The starting design was a nanobody that sat against its target, a CBS domain-containing protein from Actinomycetes, using mainly its second binding loop, CDR2, with help from CDR1, CDR3 and the framework. All the structures were computed, and the changes in binding came from a model's assessment of those interfaces rather than from measurement.

The target sequence was: MTTCPGRSTGSPATSPLRAPPPTPPTIGRRLRHDVATVGPQEPIARARARMASSGYRVALVITADDVLLGRLRADIFDGDPDSAAAAVDLDRPVAEVMEPGPSTLRPHETTATVRARLQDRGLTYALVTDPDGRLLGTVHRGDL

The starting nanobody, numbered sequentially rather than by an antibody scheme, was: EVQLVESGGGLVQAGGSLRLSCVASGIIIENHMMAWYRQPPGNERDWVATIIRGYAFYADSVKGRFTVSRDNAKNTLYLQMNSLEPEDTATYYCWDYNNKIWGQGTLVTVSS

Predicted complex (target, then binder):
């Protein structure tokens, strides 16, 4: 029923064919919420457990009010388990080892724009926040 | 050239206070995750504090005594150290997580 661009709309007066074009889809409607989250003062062991449960190799570090601070990547746990090299102290807080996250996106961005950006940068996902920096979720290139 | 330069270290008696500065040049640190670390003589570098988006986090050993802050107009990171103890003796370094650069360090010696 949607009116096509470039087509004549000279149909009789009963036609609803002058509907506006559909709004392009946005990433705000395609968010996932299954990436692990942790607080900055929680022990590193907690982050490792949550990453293992989620199946992702990253945990997002958020405040009690969901403000995104950074990320923790499972790479800090990689190492020869038989090595005498120092292991990370799992009782220490996440804030000690967290890293800056990648750039964030806003939920109103279109799926087409974000897909192109992720492809250009070789990224499989991005973080989505509100204007106050609160984490809303993640958007994944495979869902776009 | 990109660099971080710490200053403000020195000799202070136990119970005293110092303020360290870390001036950044060649980069703008306003939105960066920044940290202070310290290296006691003969020991590994230890995390002291991190500041990001106006939130600050501290190692247990300094919490309540140290305050990290920044002045964006001066592109400078600060560490206010109060109630200093001899075990706070170390070379203090600032660290920019976003650019992965260290400063050259400033020595703090706490006597008695």
């Amino acid at each position: 029923m949607t009116t096509c661009p470039g087509r004549s709309t000279g149909s009789p007066a009963t036609s609803p064919l002058r509907a506006p074009p559909p709004t392009p889809p946005t990433i705000g409607r395609r968010l996932r919420h299954d990436v692990a989250t942790v607080g900055p003062q929680e022990p590193i062991a907690r982050a490792r457990a949550r990453m293992a449960s989620s199946g992702y190799r990253v945990a997002l570090v958020i405040t009690a009010d969901d403000v995104l601070l950074g990320r923790l990547r499972a790479d800090i746990f990689d190492g020869d388990p038989d090595s005498a090299a120092a292991a990370v102290d799992l009782d220490r807080p996440v804030a000690e080892v967290m890293e800056p996250g990648p750039s964030t996106l806003r939920p109103h961005e279109t799926t087409a724009t974000v897909r192109a950006r992720l492809q250009d940068r070789g990224l499989t996902y991005a973080l989505v926040t509100d204007p106050d920096g609160r984490l809303l979720g993640t958007v994944h290139r495979g869902d776009l | 050239e990109v660099q971080l330069v710490e200053s403000g270290g020195g000799l202070v008696q136990a119970g005293g206070s110092l303020r360290l500065s870390c001036v950044a040049s060649g980069i703008i640190i306003e939105n960066h995750m920044m940290a202070w670390y310290r290296q006691p003589p003969g020991n590994e570098r230890d995390w002291v504090a991190t500041i990001i988006r106006g939130y600050a986090f501290y190692a247990d050993s300094v919490k309540g005594r140290f305050t990290v802050s920044r002045d964006n107009a001066k592109n400078t990171l600060y560490l206010q150290m109060n109630s200093l103890e001899p075990e706070d003796t170390a070379t203090y370094y600032c660290w920019d997580y976003n650019n992965k650069i260290w400063g050259q360090g400033t020595l703090v010696t706490v006597s008695s």

In CDR2, the binder's Phe57 rested against the target's Pro40, Gln41, Leu69, Ala95 and Met98. Binder Ile52 also met target Leu69, while binder Tyr55 covered the target's Thr63, Val67 and Leu69. The binder's Arg53 leaned on target Val67 and hydrogen-bonded to the backbone of target Asp132.

From CDR1, Met33 lay along the target's Met98, Glu99 and Pro100, and from CDR3, Tyr97 and Asn98 both touched that proline. Framework Trp47 lay against the target's Ala95 and Glu96. Each mutant was compared with the parent sequence, meaning the best design up to that point.

The first mutant changed the binder's Arg53 to Gln, and it was predicted to impair binding severely. Arginine had touched target Val67 and reached the backbone of target Asp132. Glutamine is shorter and uncharged, so it may have been unable to keep that link in this setting. The model could no longer place the nanobody with confidence, which left no new contacts to inspect.

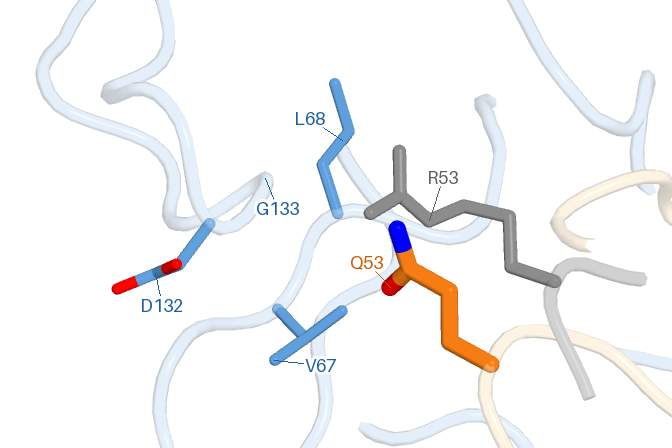
Arg53 to Gln is shown near target Val67, Leu68 and Asp132, with the old side chain gray, the new one orange and the target's residues blue. Dashes in these pictures mark polar contacts in a single prediction; only those that persist from model to model count as bonds in the text.

Next came three binder swaps together, Ile52 to Asn, Phe57 to Arg and Asn98 to Tyr, and predicted binding fell sharply. No reliable pose emerged. Ile52 and Phe57 had both covered target Leu69, and polar or charged replacements would be expected to suit that greasy surface poorly. Tyrosine also added bulk beside target Pro100, so the blame could not be assigned to one swap.

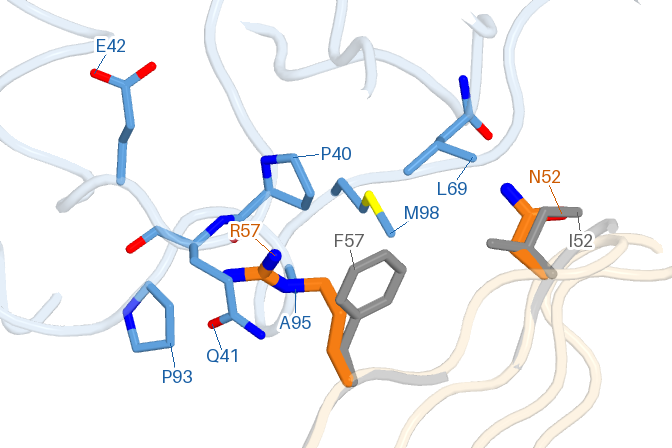
Phe57 to Arg and Ile52 to Asn are laid onto the earlier pose, near target Pro40, Gln41, Leu69, Ala95 and Met98.

Changing only the binder's Asn98 to Trp was also predicted to impair binding greatly. The small amide had sat against target Pro100, and with tryptophan the placement became uncertain. Aromatic rings often stack well on proline, but there may have been too little room for one here.

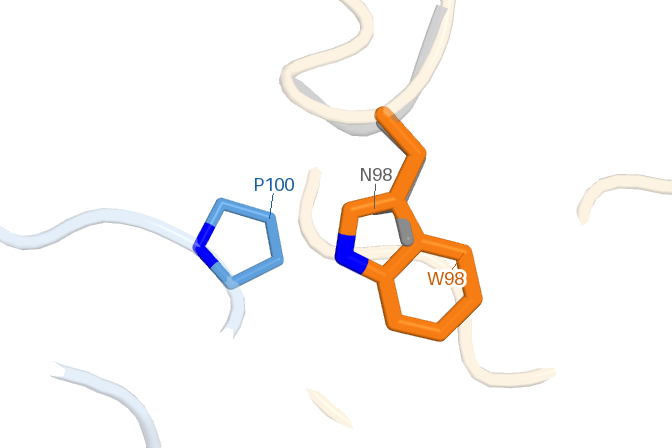
Asn98 to Trp is laid onto the earlier pose beside target Pro100.

For the binder's Phe57 to Ile, the prediction was much weaker binding, with no dependable pose. The phenyl ring had spanned a patch running from the target's Pro40 and Gln41 across to Leu69, Ala95 and Met98. Isoleucine is hydrophobic too, but smaller and branched near the backbone, which suggested that the patch needed the ring's broad, flat shape.

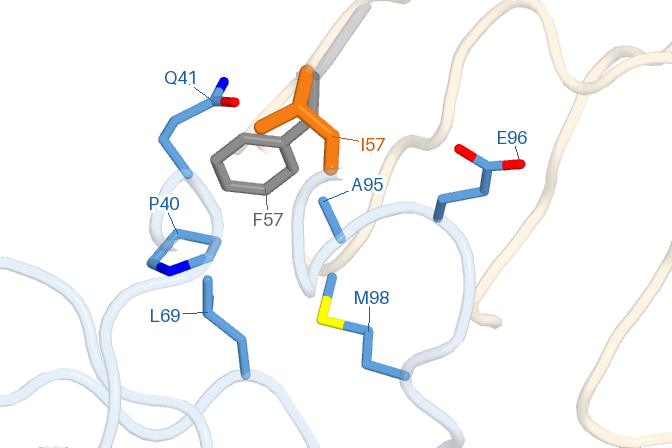
Phe57 to Ile is laid onto the earlier pose among target Pro40, Gln41, Leu69, Ala95 and Met98.

A mutant combining Met33 to Tyr, Arg53 to Tyr and Phe57 to Gln was predicted to impair binding heavily. It put a stiff ring where flexible methionine had followed the target's Met98 to Pro100, removed the arginine that reached target Asp132, and traded the phenyl ring for a polar amide. Any of these could have explained why the model found no settled position.

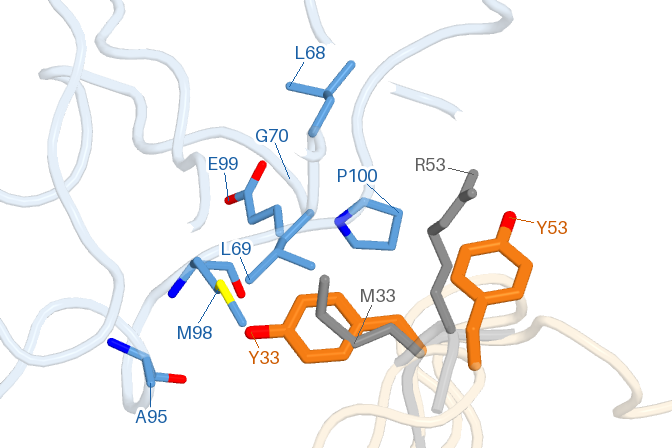
Met33 to Tyr and Arg53 to Tyr are laid onto the earlier pose, near target Leu68, Leu69, Met98, Glu99 and Pro100.

With Met33 to Val, Ile52 to Met and Tyr55 to Asn in the binder, modelled binding again suffered badly. This time the nanobody took up a different pose. Val33 touched only Pro100 of the target stretch that methionine had covered, and Met52 met target Gly101 instead of Leu69. Asn55 made no lasting contact, whereas tyrosine had covered the target's Thr63, Val67 and Leu69. Together, the swaps seemed to have loosened the hold around Leu69.

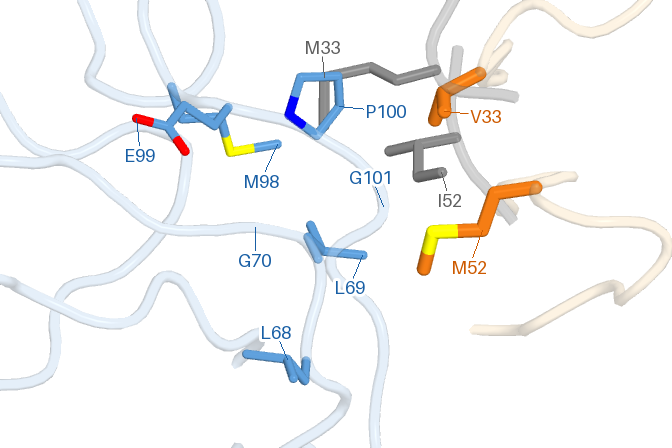
Met33 to Val and Ile52 to Met are shown with target Leu69, Met98, Glu99, Pro100 and Gly101.

On its own, the binder's Met33 to Gln was predicted to impair binding by a wide margin. Glutamine has nearly the reach of methionine, but it ends in an amide that needs hydrogen-bond partners. The nanobody lost its defined pose, suggesting that the contact with the target's Met98, Glu99 and Pro100 depended on nonpolar character.

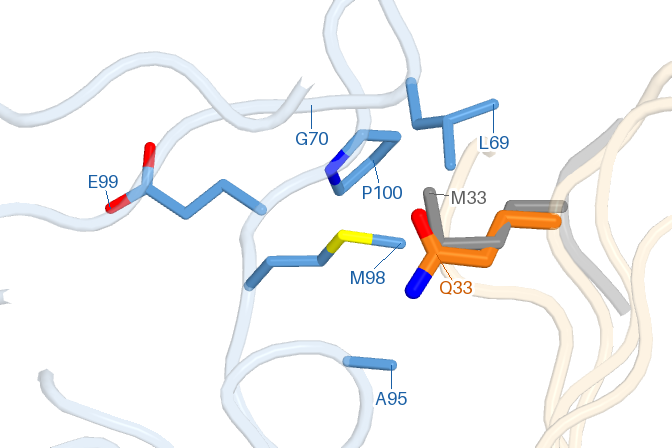
Met33 to Gln is shown beside target Leu69, Met98, Glu99 and Pro100.

The following mutant carried Phe57 to Leu, Tyr97 to Val and Asn98 to His, and its predicted binding was far below that of the parent sequence. No trustworthy arrangement was found. Leucine offered less surface to the patch around target Leu69, echoing the isoleucine result, but both CDR3 contacts with target Pro100 had changed too, so the effects could not be separated.

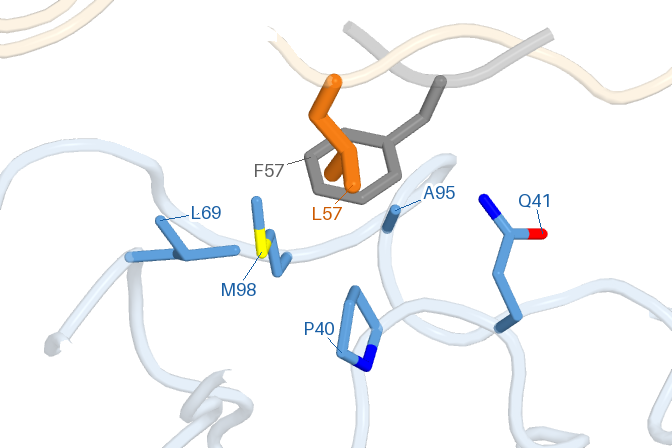
Phe57 to Leu is shown among target Pro40, Gln41, Leu69, Ala95 and Met98.

The binder's Met33 to Val, now tested alone, was predicted to impair binding markedly, and the pose was left unresolved. Valine kept the nonpolar character, but it was probably too short to follow the target's Met98, Glu99 and Pro100. Taken with glutamine, it suggested that this position needed both reach and hydrophobicity.

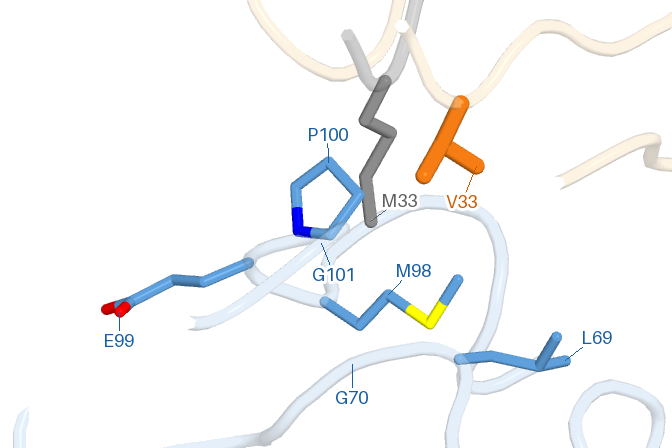
Met33 to Val is shown near target Met98, Glu99, Pro100 and Gly101.

Combining Met33 to Leu, Phe57 to Leu and Tyr97 to Ile brought a steep drop in predicted binding. The original binder residues had covered the surface from target Pro40 and Leu69 to Pro100, and their replacements gave no convincing pose. All were hydrophobic, so shape seemed the likelier problem, although no single swap could be held responsible.

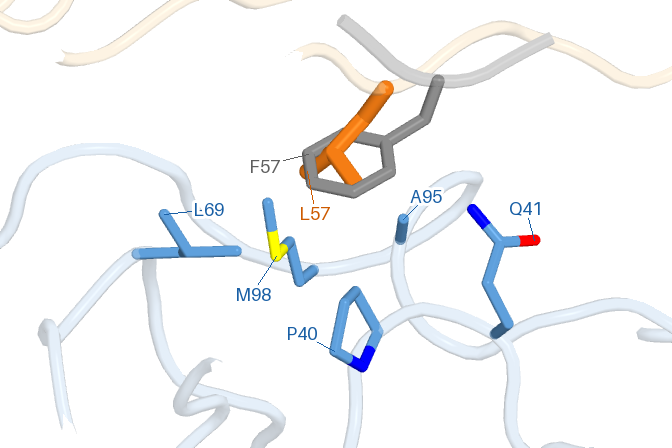
Phe57 to Leu is shown with target Pro40, Gln41, Leu69, Ala95 and Met98 around it.

The single binder swap Ile52 to Phe was predicted to impair binding strongly. Isoleucine had shared target Leu69 with the rings of the binder's Tyr55 and Phe57. Another ring may have overcrowded that cluster, though the mutant's placement was too uncertain to show a clash.

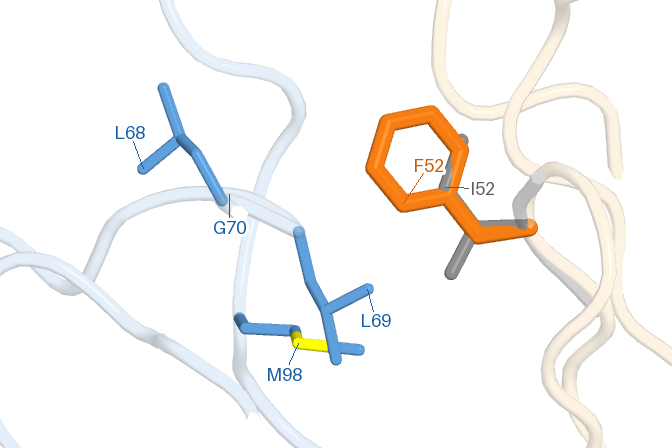
Ile52 to Phe is laid onto the earlier pose near target Leu68, Leu69, Gly70 and Met98.

Then came the binder's Tyr97 to Gly, which was predicted to improve binding. Tyrosine had pressed against target Pro100, and glycine only grazed it, so the local contact did not explain the gain. Elsewhere, the binder's framework Asp46 formed a salt bridge with target Arg92. Two like-charge pairs also appeared, binder Asp46 near target Glu96 and binder Lys100 near target Arg73. Removing the ring may have let the nanobody settle a little differently, with benefits that outweighed those repulsions. This mutant became the parent sequence.

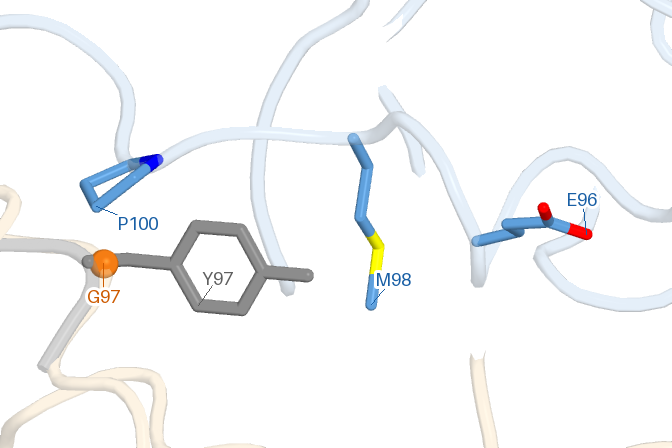
Tyr97 to Gly is shown beside target Glu96, Met98 and Pro100.

On that background, His32 to Asn, Arg53 to Gln and Gly97 to Lys were together predicted to improve binding further. Binder position 32 had no stable contact before or after. Gln53 hydrogen-bonded to the backbone of target Leu68, replacing arginine's bond to Asp132. Lys97 lay against target Pro100 and hydrogen-bonded to the backbone of the target's Glu96 and Met98, while binder Thr50 gained a bond to the backbone of target Ala95.

Lysine seemed well suited to this spot, since its slender chain can lie along a proline while its amino group reaches backbone carbonyls. Still, no swap could be credited individually. Arg53 to Gln had been very damaging alone in the starting design, so its effect apparently depended on the surrounding sequence. All three swaps were carried into the new parent sequence.

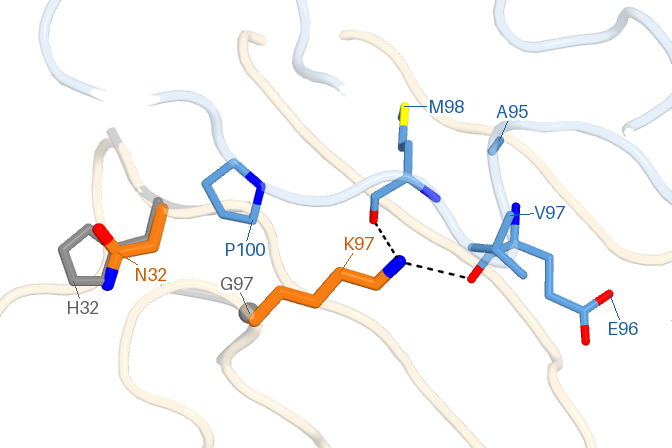
Gly97 to Lys and His32 to Asn are shown with target Ala95, Glu96, Val97, Met98 and Pro100.

Against this parent sequence, the binder's Phe57 to Met was predicted to impair binding drastically, and the model lost confidence in the pose. Methionine is nonpolar and adaptable, but it presumably could not cover the target's Pro40, Gln41, Leu69, Ala95 and Met98 as the ring had. The added hydrogen bonds did not appear to make phenylalanine dispensable.

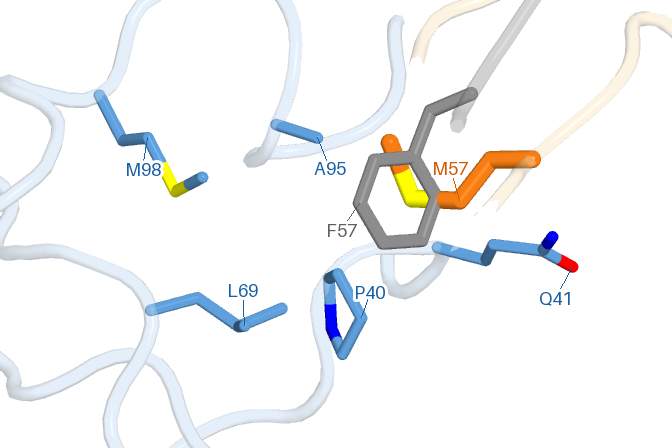
Phe57 to Met is shown among target Pro40, Gln41, Leu69, Ala95 and Met98.

A large loss of predicted binding followed from Met33 to Tyr, Ile52 to Tyr and Tyr55 to Leu, which left no well-defined complex. These swaps brought rings to the binder positions facing the target's Met98 to Pro100 and Leu69, and removed the ring that now lay over target Thr63 and Leu69. Crowding at position 52 would fit the earlier phenylalanine result, but the other swaps may have contributed.

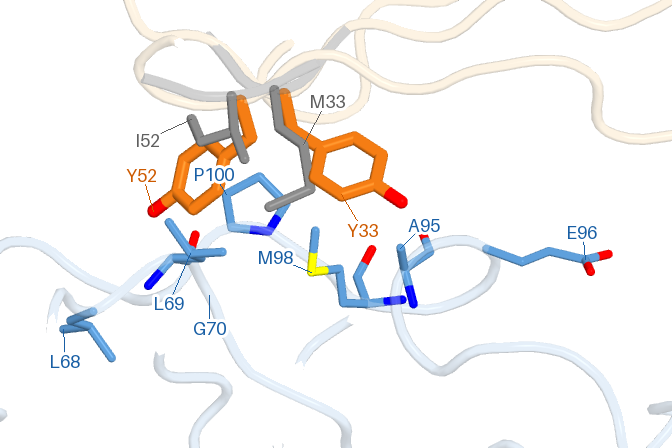
Met33 to Tyr and Ile52 to Tyr are laid onto the earlier pose, near target Leu68, Leu69, Met98 and Pro100.

The binder's Met33 to Arg was predicted to impair binding profoundly. Methionine had still been lying along the target's Met98, Glu99 and Pro100. Although arginine might in principle pair with that glutamate, no credible pose resulted. As with glutamine, a polar tip seemed a poor substitute for nonpolar contact.

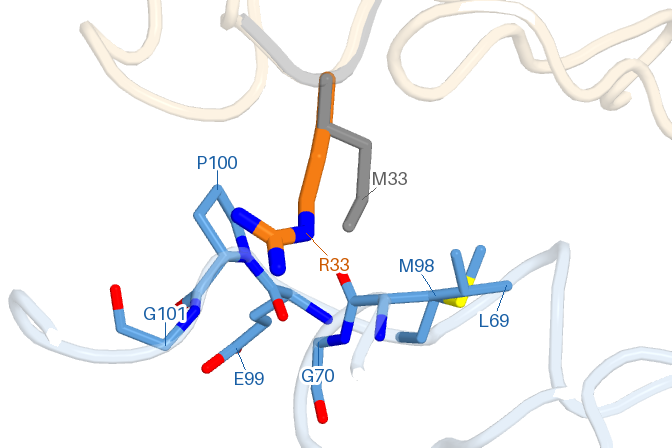
Met33 to Arg is laid onto the earlier pose beside target Met98, Glu99, Pro100 and Gly101.

The best design overall therefore differed from the start by His32 to Asn, Arg53 to Gln and Tyr97 to Lys, the last reached by way of glycine. It was predicted to bind far better than the starting nanobody, and its interface was modelled with confidence.

Its sequence was: EVQLVESGGGLVQAGGSLRLSCVASGIIIENNMMAWYRQPPGNERDWVATIIQGYAFYADSVKGRFTVSRDNAKNTLYLQMNSLEPEDTATYYCWDKNNKIWGQGTLVTVSS

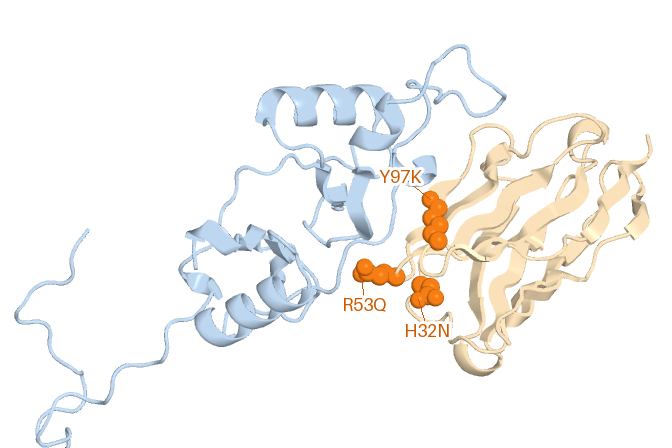
The whole final complex is shown with the target pale blue, the binder pale orange and the side chains that differ from the start as orange spheres.

What the predictions favored against this target was a closely fitted nonpolar core over its Leu69, Ala95, Met98 and Pro100. On the binder, that meant the flat ring of Phe57, the long, unbranched Met33 and the compact Ile52. Tyr55 and Trp47 completed the packing, although the tyrosine was never changed alone and the tryptophan was never changed at all.

Around that core, the favored design hydrogen-bonded to the target's backbone through Thr50, Gln53 and Lys97, and paired its Asp46 with target Arg92. Binder position 97 offered the clearest room for improvement, with glycine or lysine appearing in better designs than the original tyrosine. The predictions argued against replacing the ring at binder position 57, putting short or polar side chains at 33, or adding aromatic bulk at 52 or 98.